# Shaping a minibinder for GrpB

The target is the bacterial glutamate-rich protein GrpB: MERMSLSRDPALFERAEAAFRREAARIRELLPDADVQHIGSTAVPGSRTKGDLDLQVRVPLERMAEAEAALERLYDENEGSGRTESFRSFKRDDADPPLGVQLTAIGSDMDFFARLRDALAADPQLRERYDALKLRFDGESMDEYREAKAAFFAEILGRGAN

The starting design is an 88-residue minibinder: MKTEEELIDLIIFFAKKFRDVDDKIAKMLYFWVIMQYVKKLGKKLGLDKEETKNLILKVMSGLISEEETEKLIKYFEKNPDLPPILKF

Computed backbone of the complex, before any changes:
Amino acid sequence: MERMSLSRDPALFERAEAAFRREAARIRELLPDADVQHIGSTAVPGSRTKGDLDLQVRVPLERMAEAEAALERLYDENEGSGRTESFRSFKRDDADPPLGVQLTAIGSDMDFFARLRDALAADPQLRERYDALKLRFDGESMDEYREAKAAFFAEILGRGAN
Amino acid sequence: MKTEEELIDLIIFFAKKFRDVDDKIAKMLYFWVIMQYVKKLGKKLGLDKEETKNLILKVMSGLISEEETEKLIKYFEKNPDLPPILKF
């Protein structure tokens, strides 16, 4: 059973930001017009994080196949991840930090990662709640953490729809 | 470990959240949470896989069609790593 371990160490955020700049440059060499976003917990300074890097690559729907082929040259397919005409997930577990890449069509239903980042960045109360949730499950079952996280993110996304 | 009563309360709570939210991804996440709690309840009650599926159908009755419920069950059976949103 996987146990959660989290930190607010500024060095983790600095390493993730440096890694983001390197990976974004690599992606932009292949996809010059792609919108490459730093997402996930390391994109929200002051939050608790494992230190993993998450990126979103946003392209027009008509360019998804080209973008998919480009990202396959750089990263591994994220097995078991959902896949649609507007979404594909990639990873590189042996990177430092480990990283994930979420390829999304601009304006599609799956184009929500930046929505979550911006909501957390704009609202200290939401950050506090998310950090409290992470700490509640620190050292506990990852399954229970994932359930609580899903409910919390659904609440955030539901506020944006209302 | 949650009791039967606690699981039932959670299932009802998240079914109401599913009902009241308009965002497609939020609905999908609430459904996934409901599915996890119904599976835990089914295990506690000694239900087999088909009986547990029927309980999910009953919980979702009046919220979405049986066809839509079965599509979501199949989606999450094929995608056990959860929707990518949980990468945050």

The site combines a target helix running through Glu147, Phe153 and Leu157, a neighboring stretch around Met110 and Phe112, and a loop around target Gly82. Every structure and binding verdict here comes from computation, not experiment. Substitutions are always in the binder, and each variant is made from, and compared with, the running best.

## Helices 2 and 5

Q: What happens with methionine in place of Leu29 and asparagine in place of Asp81?

A: The pair is predicted to strengthen binding and becomes the running best. On helix 2, Met29 keeps leucine's contacts with the target's Phe153 and Ala154 and adds Phe112 and Leu157. Its long, flexible side chain plausibly suits this hydrophobic patch, though the substitutions are not tested separately. Asn81, on helix 5, only grazes the target.

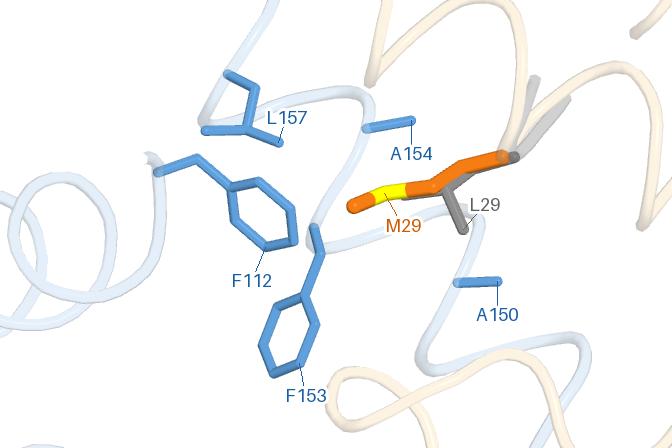
Methionine in place of Leu29 near target Phe112, Phe153 and Leu157, with the old side chain gray, the new one orange and target residues blue. Throughout, dashed lines are the polar contacts of just the one model drawn; a bond that most other predictions lack is treated as absent in the text.

Q: How about glycine in place of Ala26 and valine in place of Met29?

A: The calculation strongly disfavors them. Gly26 gives up packing against the target's Ala154 and Leu157, while Val29 reaches only Ala150 and Ala154. Both probably leave the patch underfilled, and glycine may also loosen the helix.

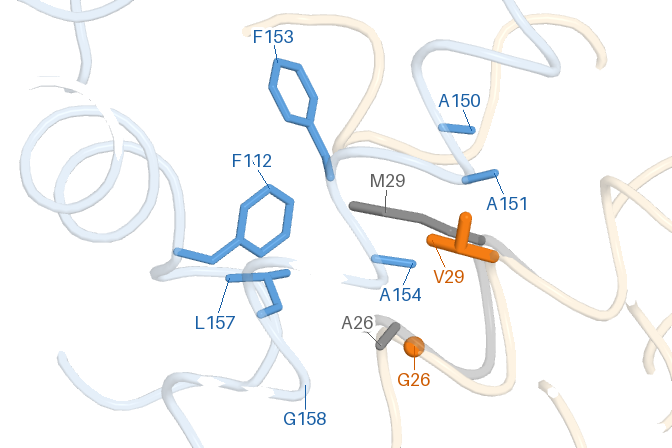
Valine in place of Met29 and glycine in place of Ala26, near target Phe112, Ala154 and Leu157.

Q: What about lysine in place of Tyr37 and isoleucine in place of Leu82?

A: Predicted binding is essentially unchanged, so the running best stays. Tyr37 hardly meets the target, whereas lysine forms salt bridges with its Glu144 and Glu147. Ile82 gains the target's Met110, but neighboring contacts disappear, perhaps offsetting the additions.

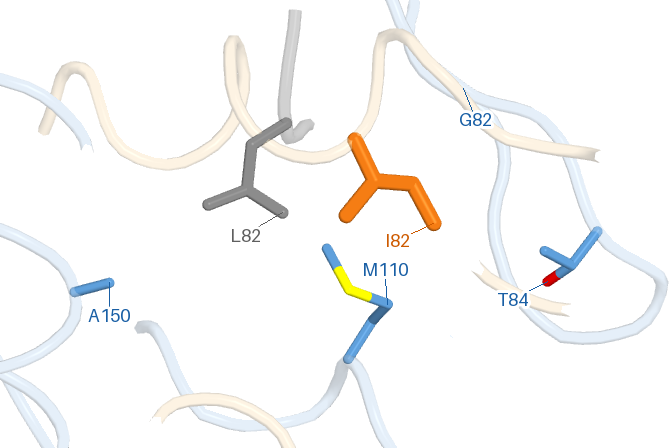
Isoleucine in place of Leu82, near target Thr84 and Met110.

Q: What comes of phenylalanine in place of Tyr37, lysine in place of Pro84 and phenylalanine in place of Leu86?

A: The trio is computed to be favorable and is carried forward. In the binder's tail, Phe86 keeps a backbone hydrogen bond to target Lys149 and trades packing on Arg146 for Met110, Phe112, Ala150 and Phe153, good company for an aromatic ring. Lys84 shifts from the target's Phe87 and Phe113 to Arg146, and Phe37 remains peripheral. The ring at 86 is a plausible, unproven contributor.

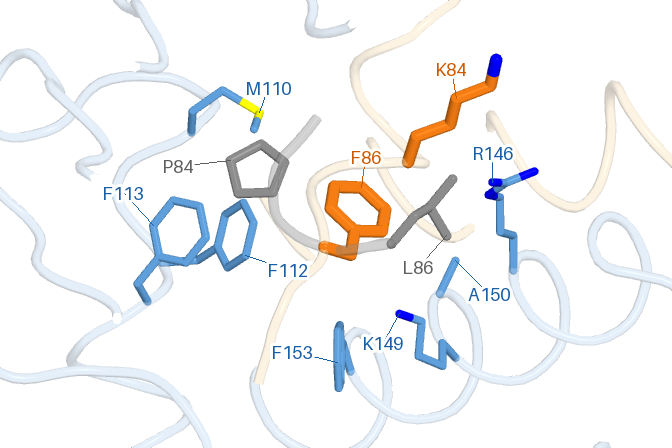
Phenylalanine in place of Leu86 and lysine in place of Pro84, near target Phe112, Arg146 and Phe153.

Q: And aspartate in place of Tyr30, glutamate in place of Lys40 and alanine in place of Leu82?

A: These are expected to hurt badly, and no reliable bound arrangement emerges. In the running best, Tyr30 rests on target Ala154 and hydrogen-bonds to the Glu155 backbone, Lys40 pairs with target Glu147, and Leu82 lies against target Gly82, Phe87 and Met110. Charge repulsion and lost packing are reasonable suspects.

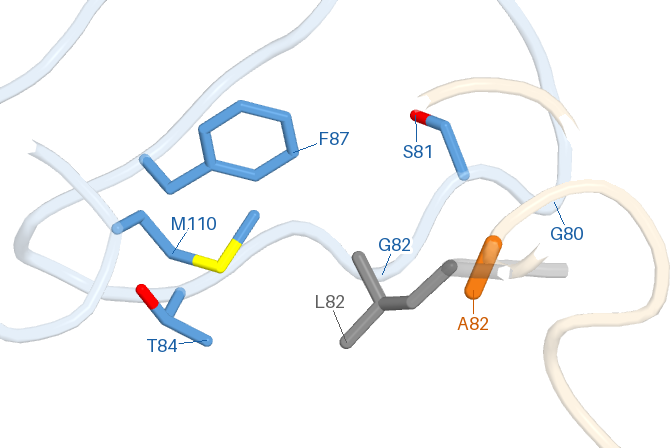
The site of alanine in place of Leu82, near target Gly82, Phe87 and Met110.

## The loop before helix 2

Q: What is the effect of glutamate in place of Asp23, valine in place of Ala26 and glutamine in place of Tyr75?

A: The variant is predicted to weaken binding. Glu23 preserves the salt bridge to the target's Arg115 but loses Leu157. Val26 touches more of the target helix, yet binder Ile25 loses contacts, possibly through crowding. On helix 4, Gln75 drops tyrosine's packing against target Thr84.

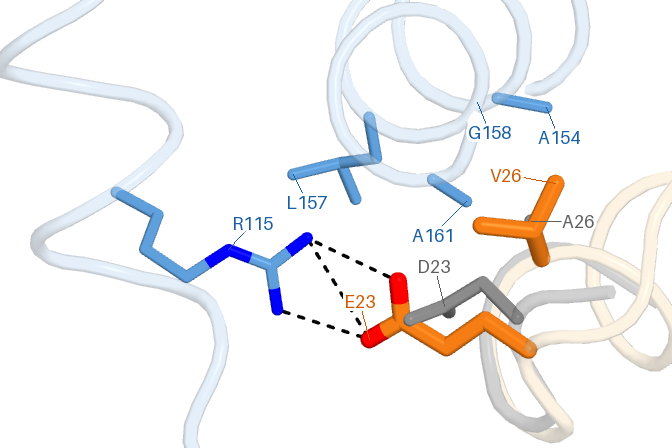
Glutamate in place of Asp23 and valine in place of Ala26 near target Arg115 and Leu157, with the old binder laid onto the new pose.

Q: How do tyrosine in place of Asp22, glycine in place of Asp23 and glutamate in place of Lys84 fare?

A: They are disfavored by the calculation. Tyr22 settles against target Asn162 and Glu84 gains a salt bridge to target Arg146, but Gly23 abandons both Arg115 and Leu157 on the target. That loss may outweigh the gains.

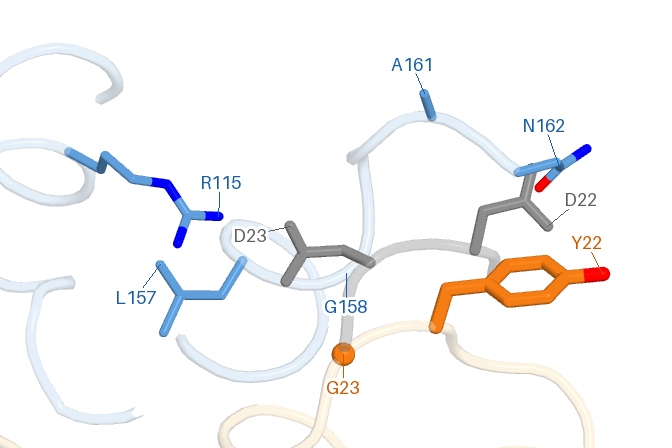
Tyrosine in place of Asp22 and glycine in place of Asp23, near target Arg115, Leu157 and Asn162.

## The tail and the hydrophobic patch

Q: What follows from asparagine in place of Tyr75 and serine in place of Phe88?

A: The pair is computed to be unfavorable. The terminal Phe88 fills a pocket that includes the target's Leu116, Leu120, Tyr130 and Phe153. Serine instead hydrogen-bonds to target Ser41 and Asp54, losing the backbone bond to Tyr130. Asn75 also leaves target Thr84, so either substitution could be responsible.

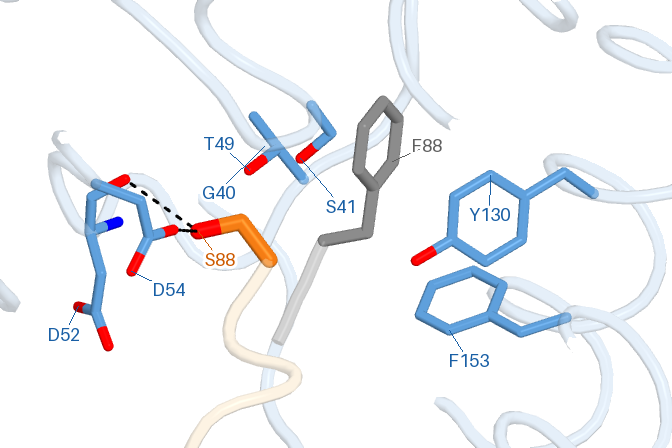
Serine in place of Phe88, near target Ser41, Asp54 and Tyr130.

Q: What about tyrosine in place of Met29 and tyrosine in place of Lys87?

A: This is expected to hurt. Tyr87 packs against target Phe113, which lysine only brushes, but Tyr29 retains just Phe112 of methionine's four target partners. A rigid ring may fit that spot poorly.

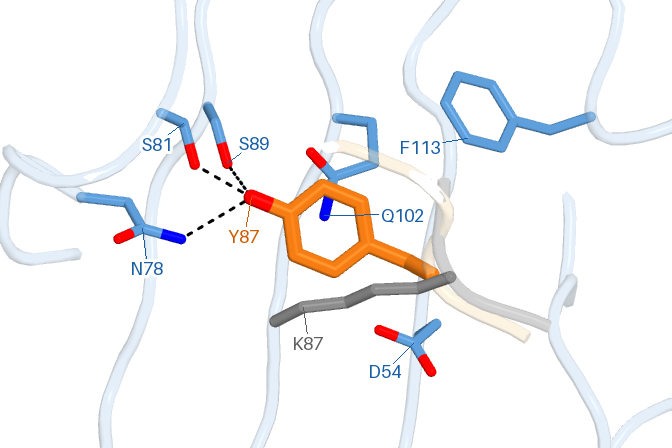
Tyrosine in place of Lys87, near target Asp54, Gln102 and Phe113.

Q: What happens with leucine in place of Phe14, leucine in place of Met29 and histidine in place of Gln36?

A: Binding is predicted to weaken. His36 adds a hydrogen bond to target Glu147, but Leu14, on helix 1, loses target Ala151. Leu29 again misses the target's Phe112 and Leu157, supporting the idea that reach matters here.

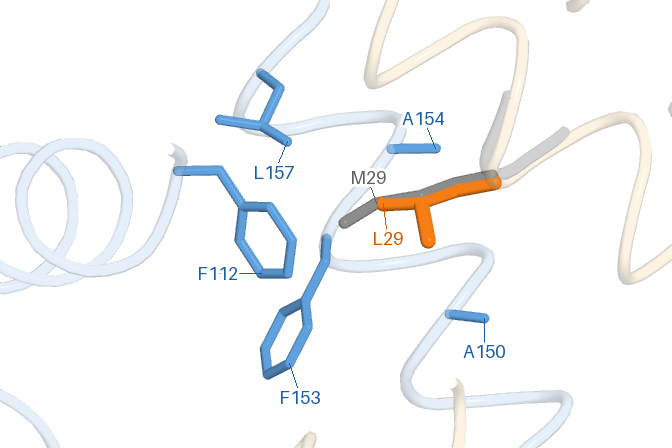
Leucine in place of Met29, near target Phe112, Phe153 and Leu157.

Q: And glutamate in place of Ala26 with methionine in place of Phe86?

A: The calculation disfavors this heavily and finds no dependable pose. Glutamate puts a charge where alanine sits against target Ala154, and methionine removes the ring contacting target Phe112 and Phe153. Either could disrupt the nonpolar center.

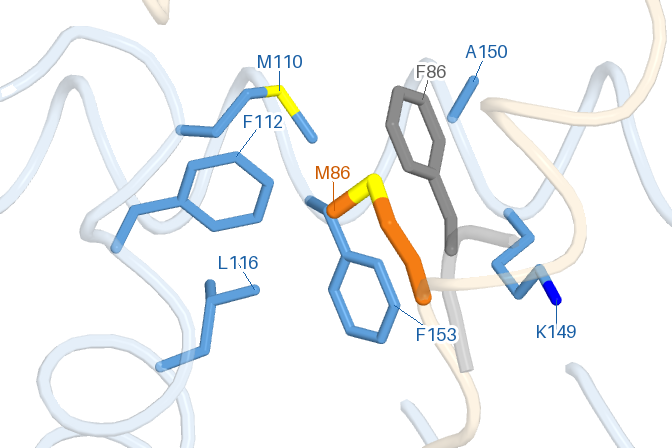
The site of methionine in place of Phe86, near target Met110, Phe112 and Phe153.

Q: How do serine in place of Ile85 and alanine in place of Phe88 fare?

A: The pair is favored by the calculation and becomes the running best. Ser85 loses target Met110 but stays against target Phe87 and adds a hydrogen bond to target Ser81. Ala88 touches less than phenylalanine, yet keeps the target's Leu116, Tyr130 and Phe153, including the backbone bond that serine at 88 loses. Holding that position may matter more than bulk.

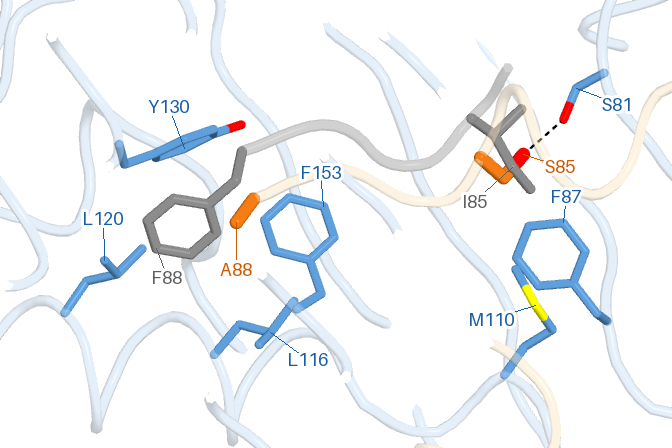
Alanine in place of Phe88 and serine in place of Ile85, near target Ser81, Leu116 and Tyr130.

## Around helix 5 and along helix 2

Q: What comes of lysine in place of Met28, isoleucine in place of Met29 and aspartate in place of Asn81?

A: They are computed to be unfavorable. Lys28 adds a salt bridge to target Asp109, while Asp81 keeps its backbone bond to target Gly82 but loses Gly80. Like valine, Ile29 reaches only the target's Ala150 and Ala154, a likely cost.

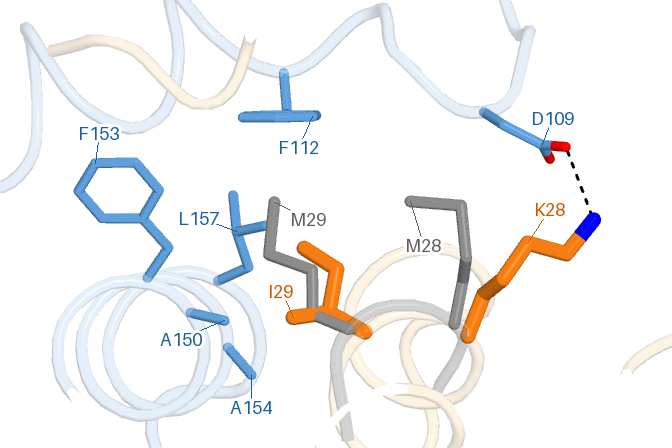
Isoleucine in place of Met29 and lysine in place of Met28, near target Asp109, Phe112 and Ala154.

Q: What about arginine in place of Gln36 and phenylalanine in place of Asn79?

A: The variant is expected to hurt. Arg36 gains salt bridges to the target's Asp143 and Glu147, and the loop residue Phe79, unlike asparagine, packs against target Gly82, Thr84, Phe87 and Met110. Binder Leu82 loses the first two of those, suggesting competition, but the contacts do not fully explain the result.

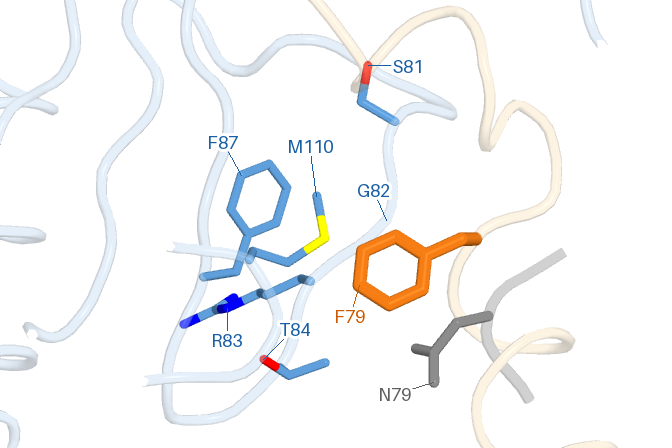
Phenylalanine in place of Asn79, near target Gly82, Thr84, Phe87 and Met110.

Q: What is the effect of asparagine in place of Asp22 and phenylalanine in place of Leu82?

A: The calculation disfavors the pair. Neither residue at 22 makes lasting contact. Phe82 keeps only Met110 of leucine's four target partners, and binder Phe86 loses Met110, so the larger ring may crowd this corner.

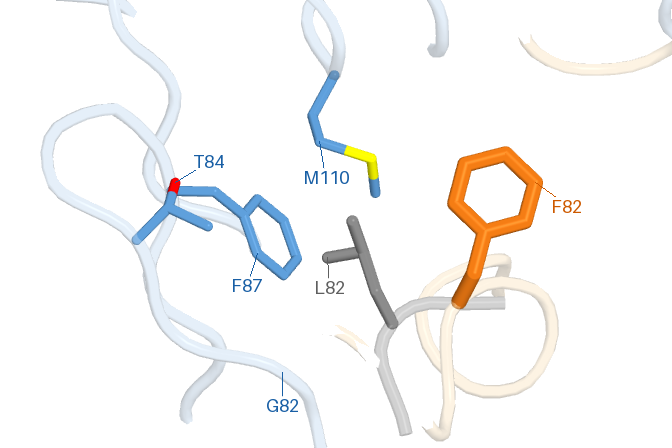
Phenylalanine in place of Leu82, near target Thr84, Phe87 and Met110.

Q: And tyrosine in place of Lys84 with methionine in place of Ser85?

A: Together they are predicted to weaken binding. Tyr84 still packs against target Arg146, without lysine's like charge. Met85 touches target Ser81 and Phe87 but loses serine's hydrogen bond, which may be the greater effect.

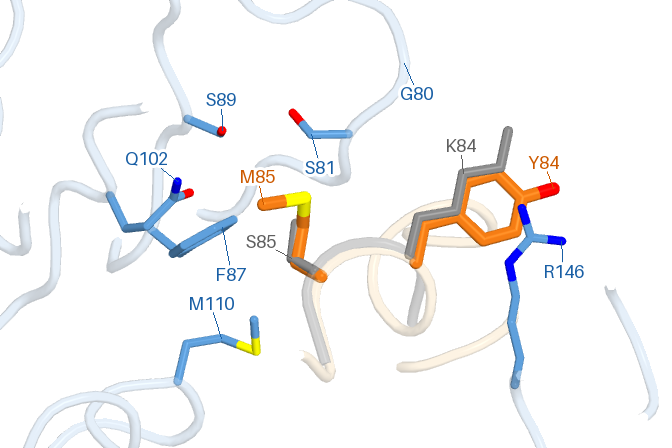
Methionine in place of Ser85 and tyrosine in place of Lys84, near target Ser81, Phe87 and Arg146.

## What GrpB wants from a binder

The best design carries Met29, Phe37, Asn81, Lys84, Ser85, Phe86 and Ala88, and is strongly favored over the start, with a confidently predicted interface.

Its sequence is: MKTEEELIDLIIFFAKKFRDVDDKIAKMMYFWVIMQFVKKLGKKLGLDKEETKNLILKVMSGLISEEETEKLIKYFEKNPNLPKSFKA

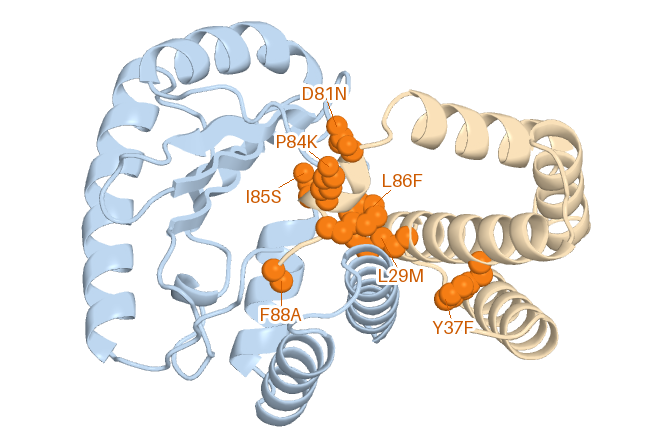
The final complex, with the target pale blue, the binder pale orange and side chains that differ from the start as orange spheres.

Because substitutions come in groups, individual preferences remain inferences. The predictions favor a nonpolar center: flexible Met29 and aromatic Phe86 against the target's Phe112 and Phe153, with small Ala26 on target Ala154. Around it, they favor Leu82 and Tyr75 by target Thr84, Ser85 hydrogen-bonding to target Ser81, and a terminal residue that keeps its backbone bond to target Tyr130, for which alanine suffices. Asp23 and Lys40 complement the target's Arg115 and Glu147, while Tyr30 bonds to its Glu155 backbone.

The predictions argue against branched or aromatic residues at binder position 29, replacing Ala26, and extra bulk at 79 or 82. New salt bridges at the rim bring no computed gain in any variant that adds them, so preserving the central packing looks like the better priority.